User: The target is the UPF0102 protein ENK29_02220 from Gammaproteobacteria.

Target sequence: MERAVPSPSQAAGRKAEDLACDHLRARGLTCLARNFRCRQGEIDLVMKEGDTIVFVEVRARRGTRFGSAEESIDWRKQRKIVATARHFLHIRRLYSCAARFDVITLSGNEDRTRIRWIRDAFTAG

Starting nanobody, numbered sequentially along the chain: EVQLVESGGGLVQTGDSLRLSCAASGSIFSGNVSAWFRQAPGKQRELVARVTSGGIEWYADFAKVRFTISRDTAKQTVYLQMSSLRPEDTAVYYCAVVTEWGSYWGQGTQVTVSS

Here is the predicted structure of the unmutated complex.
């Protein structure tokens, strides 16, 4: 056990991703990759729903509200996610698969997780 | 304020059977997905089985033959019947109820399978 522990911010982000992944699996999606990175950016979760590849941005929220504008992804982040997603599809030879971009915002603790799952939160342009 | 409480775990030997129960303090199983997850030390939590409100079941590959999920909505209880247990089934088993807007989780029950 010689690895440095994640910072509190990184640990909180990983816990949110774990909860989102569990939620999506229970809703019937399959996890293809977690924390996929390349030079262009990073994608928190890559899932599959039927024949559609679903790229998921996970946001941990320390508030009590959902459904507000602050759940949207700014355009620069969207471009990085899209570029990274195109790379994922290329290296996995998924050239003709349908793809979409979802956002999950969640809050709560291990006993009760609150989730807003926004399907098709933005497009590749 | 809904709570889920797992029970039925324990120490058993390879080949034994166990039935895990998950009781809810409120009426939350109707209309929602009921699921069992497990987490072995040092591993990510993984879905074992789920059943939809319509009764459609799904099982992970390691569980398909040996485990059965079932639900008694009158008792607000979901079960996981585990048979032919192996040391690799050793884990904390968690009950979950998953809605469109979130999830409820129990504290977990330990299952330990010795050789």
């Amino acid at each position: 056990m010689e690895r440095a522990v994640p910072s509190p911010s990184q640990a909180a982000g990983r816990k949110a991703e774990d909860l989102a992944c569990d939620h999506l699996r229970a809703r019937g999606l399959t996890c293809l990759a977690r924390n996929f990175r390349c030079r262009q950016g990073e994608i928190d979760l890559v899932m599959k729903e039927g024949d559609t590849i679903v790229f998921v941005e996970v946001r941990a929220r320390r508030g009590t509200r959902f459904g507000s504008a602050e759940e949207s992804i700014d355009w620069r982040k969207q471009r990085k996610i899209v570029a990274t997603a195109r790379h994922f599809l290329h290296i996995r030879r998924l050239y003709s698969c349908a793809a979409r971009f979802d956002v999950i915002t969640l809050s709560g603790n291990e006993d009760r997780t609150r989730i807003r799952w926004i399907r098709d939160a933005f497009t590749a342009g | 304020e809904v709570q889920l409480v797992e029970s039925g775990g324990g120490l058993v030997q390879t080949g034994d059977s166990l039935r895990l129960s998950c009781a809810a303090s409120g009426s939350i199983f109707s209309g929602n997905v009921s699921a069992w997850f497990r987490q072995a030390p040092g591993k990510q939590r993984e879905l074992v089985a789920r059943v939809t409100s319509g009764g459609i079941e799904w099982y992970a590959d390691f569980a398909k033959v040996r485990f059965t999920i079932s639900r008694d909505t009158a008792k607000q209880t979901v079960y996981l019947q585990m048979s032919s247990l192996r040391p690799e089934d050793t884990a904390v088993y968690y009950c979950a109820v998953v809605t469109e807007w979130g999830s409820y989780w129990g504290q977990g029950t330990q299952v330990t399978v010795s050789s």

Advisor: Every structure and binding outcome discussed here is a computational prediction, not a measurement.

User: What happens with valine 98 to leucine and serine 103 to arginine, in the nanobody's CDR3 loop?

Advisor: Predicted affinity is far lower. In the parent, Val98 rests against the target's His23, Ala26 and Arg27, while Ser103 pairs backbone to backbone with its Thr113. The variant has no reliable binding pose. Either larger side chain might crowd the interface.

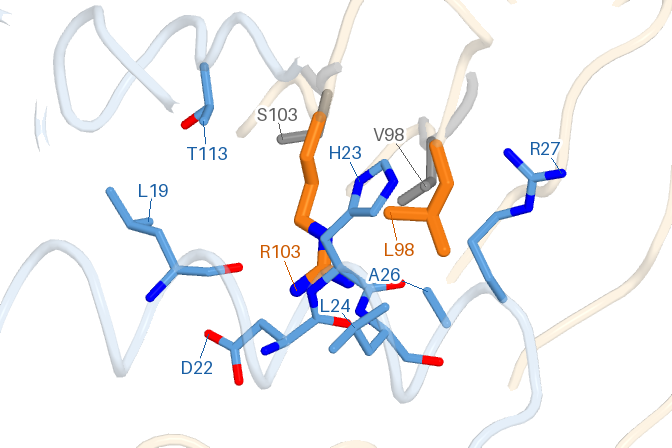
Valine 98 to leucine and serine 103 to arginine, overlaid on the parent's pose near target His23, Ala26, Arg27 and Thr113, with old side chains gray, new ones orange and target residues blue. In every panel, a dashed line is a polar contact in that particular model; the text counts only contacts that most of the models share.

User: And threonine 99 to arginine?

Advisor: This is expected to reduce affinity sharply. The parent has a backbone hydrogen bond between Thr99 and target Arg27, but the variant cannot be placed with confidence. A long, positive side chain may suit this arginine-rich surface poorly.

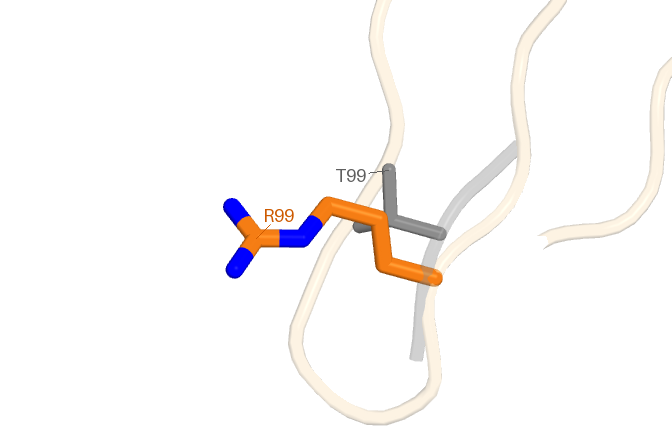
Threonine 99 to arginine, with no target residue near enough to draw.

User: What about glycine 102 to proline with tyrosine 104 to leucine?

Advisor: The pair is computed to be highly unfavorable. Gly102 only grazes the target, whereas Tyr104 packs against and hydrogen-bonds to target Arg112. No dependable pose emerges. Proline restricts the backbone and leucine lacks the ring and hydroxyl, so either could be responsible.

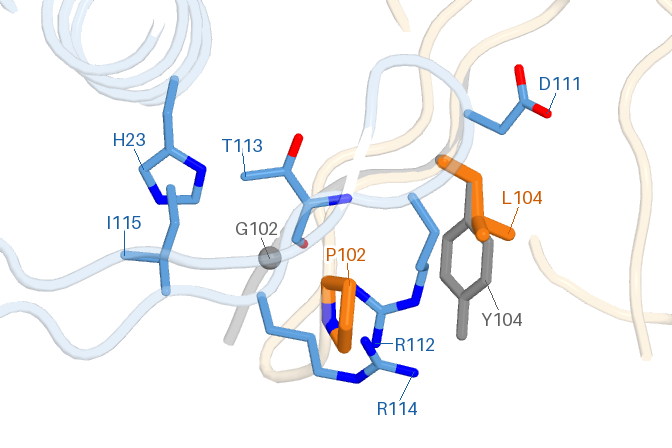
Glycine 102 to proline and tyrosine 104 to leucine, overlaid on the parent's pose beside target Arg112 to Ile115.

User: How does glycine 102 to methionine fare?

Advisor: Predicted affinity is higher, and this variant becomes the parent. Where glycine offered no side chain, Met102 lies against the target strand at Arg112, Thr113 and Arg114. Its flexible, uncharged chain probably covers the nonpolar stems of those arginines. Nanobody Phe37, Arg45 and Ser103 also gain contacts with the target's Ala26, Arg25 and His23, respectively.

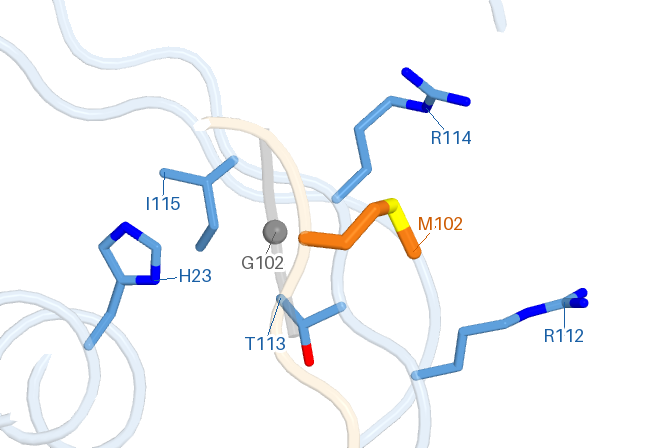
Glycine 102 to methionine beside target Arg112, Thr113 and Arg114.

User: And methionine 102 to arginine?

Advisor: The mutation is computed to be strongly unfavorable. Methionine's packing gives way to a positive charge close to target Arg114, and nanobody Ser103 loses its hydrogen bond to target His23. Repulsion between like charges is the likely cause.

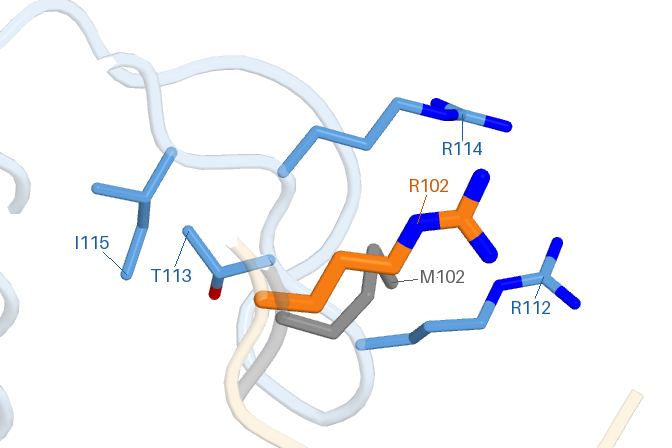
Methionine 102 to arginine near target Arg112 and Arg114.

User: What does glutamate 100 to tryptophan do?

Advisor: It is expected to reduce affinity greatly. Glu100 only brushes the target's His23, Arg27 and Ile115, yet the variant has no trustworthy pose. Those light contacts do not explain the loss, though a bulky ring might disturb the loop.

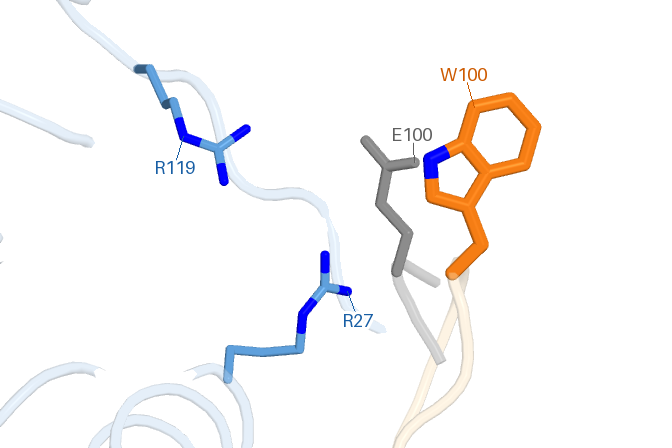
Glutamate 100 to tryptophan, overlaid on the parent's pose near target Arg27 and Arg119.

User: How about serine 103 to asparagine?

Advisor: Predicted affinity is much lower. Ser103 hydrogen-bonds to target His23 and pairs with the backbone of target Thr113, while asparagine leaves the binding pose uncertain. The space between the target's helix and strand may be too tight for an amide.

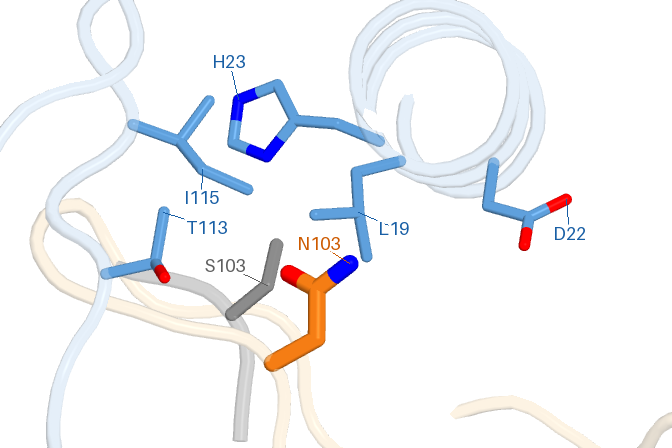
Serine 103 to asparagine near target His23 and Thr113.

User: What comes of valine 33 to serine, in CDR1, with glutamate 100 to aspartate?

Advisor: Together they are computed to be unfavorable. Position 33 stays at the fringe, near target Ala26, while Asp100 gains a salt bridge to target Arg27 and nanobody Glu1 gains one to target Arg112. These gains do not account for the outcome, and neither mutation can be singled out.

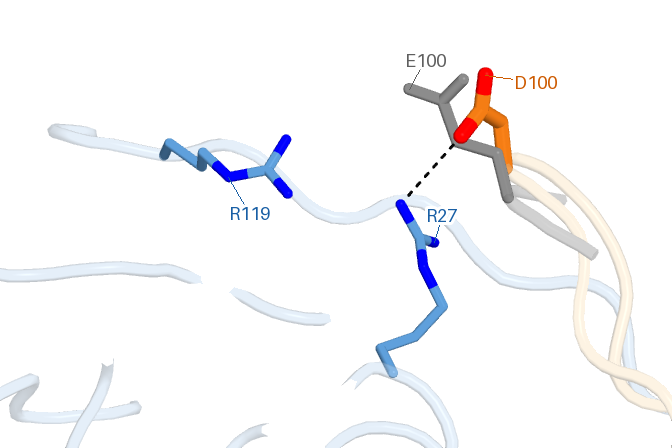
Glutamate 100 to aspartate near target Arg27 and Arg119.

User: And serine 103 to threonine?

Advisor: Predicted affinity is lower. Threonine keeps both hydrogen bonds, to the target's His23 and Thr113, but nanobody Phe37 loses its packing against target Ala26. The extra methyl group may nudge the nanobody out of its seat.

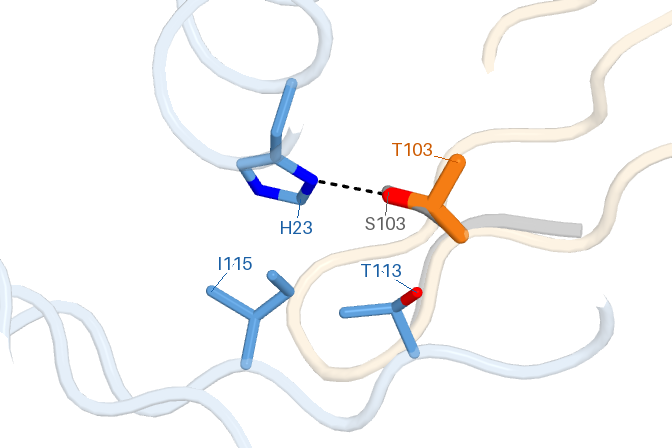
Serine 103 to threonine beside target His23 and Thr113.

User: What about valine 33 to alanine with tryptophan 101 to arginine?

Advisor: This combination is expected to reduce affinity. Position 33 still skims target Ala26, position 101 keeps its backbone pairing with target Ile115, and nanobody Glu1 gains a salt bridge to target Arg112. The contacts offer no explanation, though added positive charge could be unwelcome here.

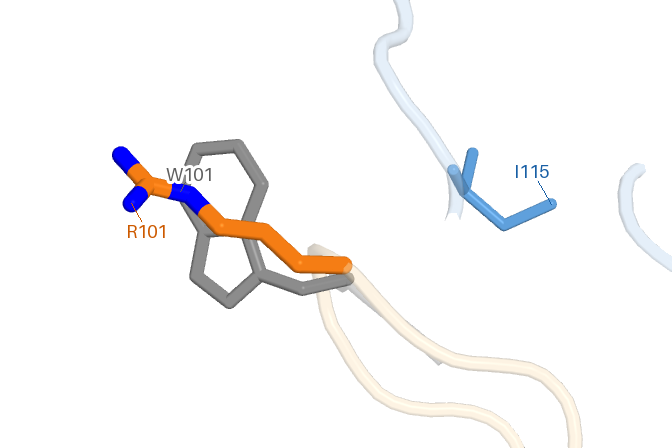
Tryptophan 101 to arginine next to target Ile115.

User: How does valine 98 to phenylalanine compare?

Advisor: It is computed to be very unfavorable. The ring still meets the target's His23 and Ala26 but no longer packs against Arg27. Despite new contacts elsewhere, the nanobody's framework residues Phe37, Gln44 and Arg45 lose interactions with the target's Ala26, Arg34 and Arg25, respectively. The added bulk seems to shift the whole nanobody.

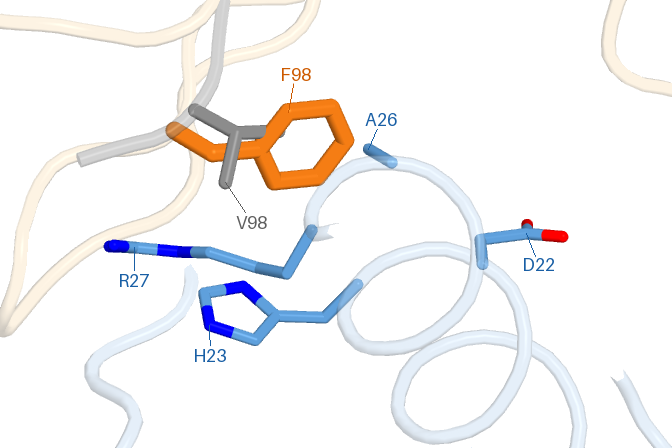
Valine 98 to phenylalanine against target His23, Ala26 and Arg27.

User: And threonine 99 to aspartate with serine 103 to glutamate?

Advisor: Predicted affinity is far lower. The parent's hydrogen bonds from these positions to the target's Arg27, His23 and Thr113 have no credible pose to support them in the variant. Glutamate may overfill position 103, as asparagine appears to, but aspartate could contribute too.

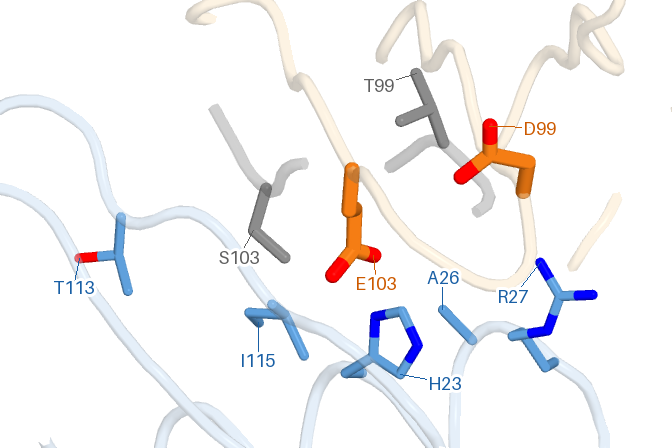
Threonine 99 to aspartate and serine 103 to glutamate near target His23, Arg27 and Thr113.

User: What happens with arginine 50 to phenylalanine, in CDR2, and tyrosine 104 to arginine?

Advisor: They are expected to reduce affinity severely. In the parent, Arg50 leans on target Ala26 and Tyr104 on target Arg112, while the variant's placement is unresolved. Setting one arginine against another could be repulsive, although the two mutations' effects cannot be separated.

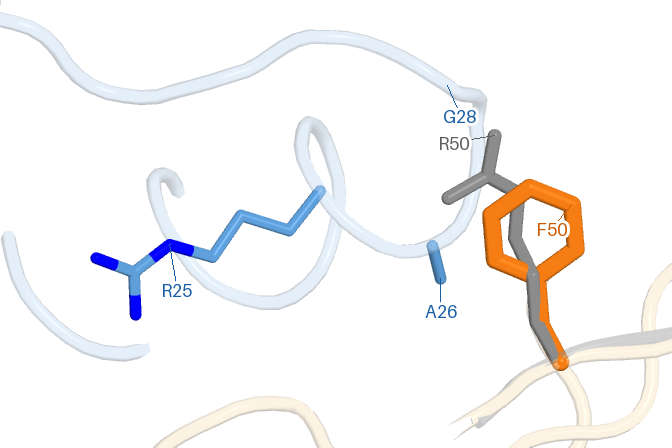
Arginine 50 to phenylalanine, overlaid on the parent's pose near target Arg25, Ala26 and Gly28.

User: How about asparagine 32 to glycine with serine 103 to asparagine?

Advisor: The pair is computed to be strongly unfavorable. Asn32, in CDR1, has no persistent target contact, whereas Ser103 bonds to the target's His23 and Thr113. The pose is again uncertain, as with Asn103 alone, so glycine evidently offers no rescue.

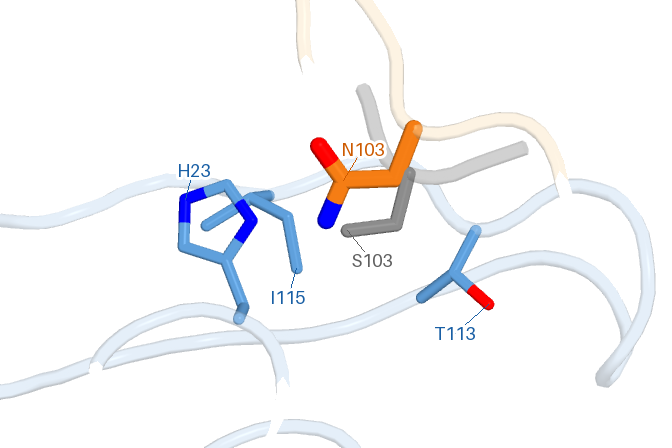
Serine 103 to asparagine, overlaid on the parent's pose near target His23 and Thr113.

User: And glutamate 100 to glutamine with tryptophan 101 to aspartate?

Advisor: Predicted affinity is essentially unchanged, and the parent stays. Gln100 remains peripheral, and Asp101 preserves the backbone bond to target Ile115. Nanobody Glu1 gains contacts with target Arg112, while Phe37 loses its contact with target Ala26. Position 101 apparently can do without a ring, at least in this combination.

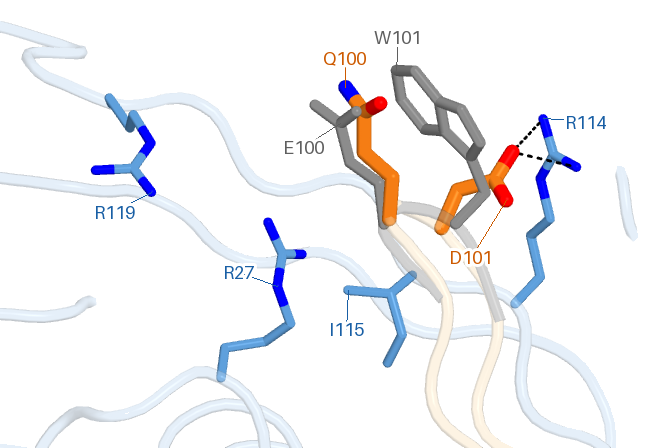
Glutamate 100 to glutamine and tryptophan 101 to aspartate near target Arg27, Arg114 and Ile115.

User: What about threonine 99 to asparagine with tryptophan 101 to tyrosine?

Advisor: This variant is expected to enhance affinity and becomes the parent. Both positions keep their backbone hydrogen bonds, to the target's Arg27 and Ile115. Nanobody Glu1 now packs against target Arg112, while Val98 and Ser103 lose contacts with target His23. The contacts do not clearly explain the gain, and the credit belongs to the pair.

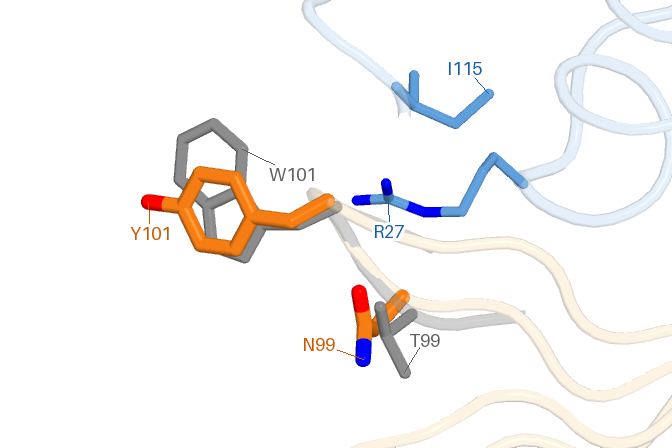
Threonine 99 to asparagine and tryptophan 101 to tyrosine near target Arg27 and Ile115.

User: How does valine 98 to serine fare?

Advisor: Predicted affinity is much lower. Valine's packing against the target's Ala26 and Arg27 is replaced by a backbone hydrogen bond to Arg27, and nanobody Asn99 loses its own bond to that residue. Together with the phenylalanine result, this suggests a need for a compact, nonpolar side chain.

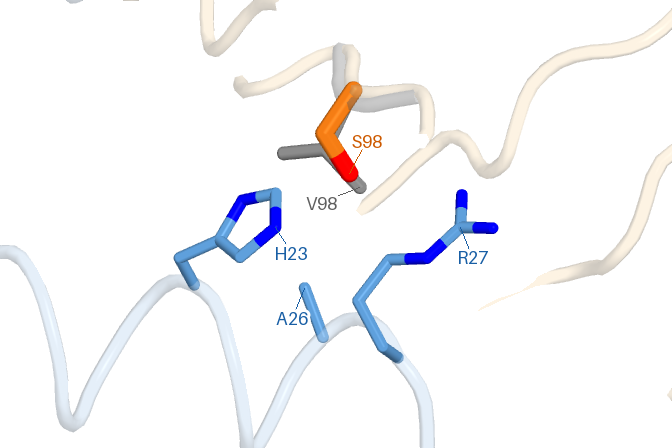
Valine 98 to serine beside target His23, Ala26 and Arg27.

User: And serine 103 to alanine?

Advisor: The mutation is computed to be neutral, so the parent keeps serine. Backbone pairing with target Thr113 persists, nanobody Val98 regains target His23, and Arg45 adds a salt bridge to target Glu110. Small size seems to matter more here than the hydroxyl.

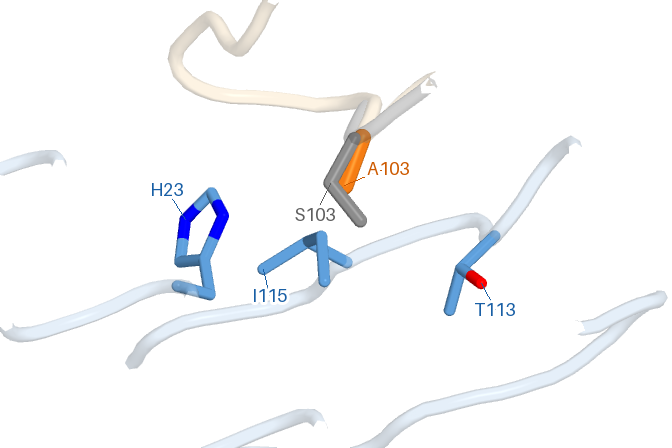
Serine 103 to alanine near target His23 and Thr113.

User: What does asparagine 99 to isoleucine do?

Advisor: It is expected to reduce affinity. The backbone hydrogen bond to target Arg27 disappears, leaving Ile99 in only glancing contact with that residue and target His23. Nanobody Val98 and Glu100 gain contacts with His23, but these apparently fail to compensate. The branched, nonpolar side chain may alter the loop's shape.

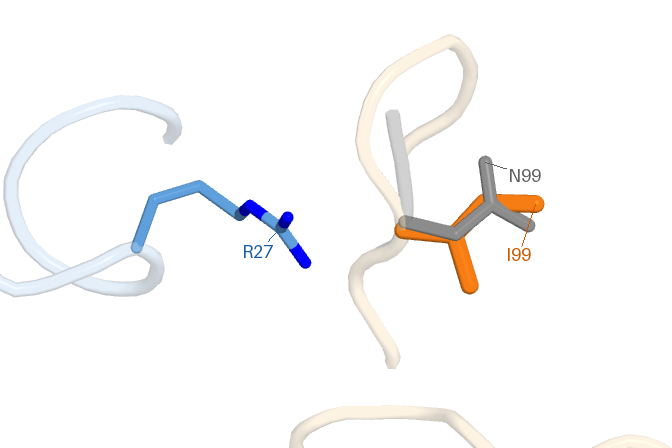
Asparagine 99 to isoleucine near target Arg27.

User: Which design is best overall?

Advisor: The one carrying glycine 102 to methionine, threonine 99 to asparagine and tryptophan 101 to tyrosine. Its predicted affinity is far higher than the starting nanobody's, and its interface is modelled with confidence.

Final sequence: EVQLVESGGGLVQTGDSLRLSCAASGSIFSGNVSAWFRQAPGKQRELVARVTSGGIEWYADFAKVRFTISRDTAKQTVYLQMSSLRPEDTAVYYCAVVNEYMSYWGQGTQVTVSS

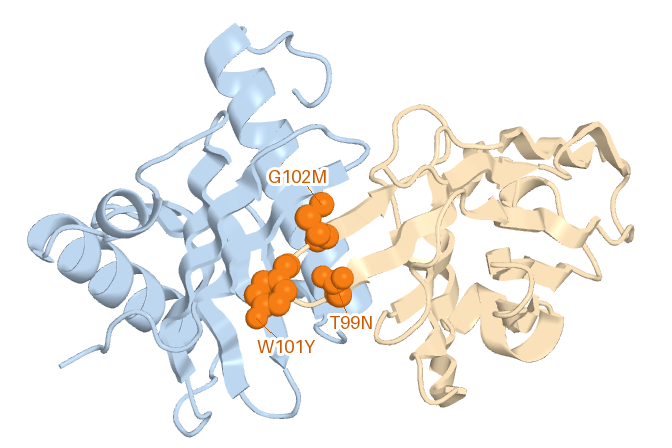
The final complex, with the target pale blue, the nanobody pale orange and side chains that differ from the start as orange spheres.

User: What does this target want from a binder?

Advisor: The predictions favor a CDR3 that pairs with the target's backbone, through nanobody Tyr101, Ser103 and the adjoining framework residue Trp105, at target Ile115, Thr113 and Asp111. Nanobody Phe37, Arg45, Leu47 and Arg50 meet the target helix from Asp22 to Ala26.

On the nanobody, they favor compact, nonpolar valine at 98, a small neutral polar residue at 99, uncharged methionine at 102, and serine or alanine at 103. Position 101 keeps its backbone bond with varied side chains, and the best design pairs tyrosine there with Asn99. Tyr104 is worth retaining against target Arg112, though it is only ever changed alongside another mutation.

They disfavor arginine at 99 or 102, isoleucine at 99, tryptophan at 100, a bulky or polar replacement at 98, and anything larger than serine at 103.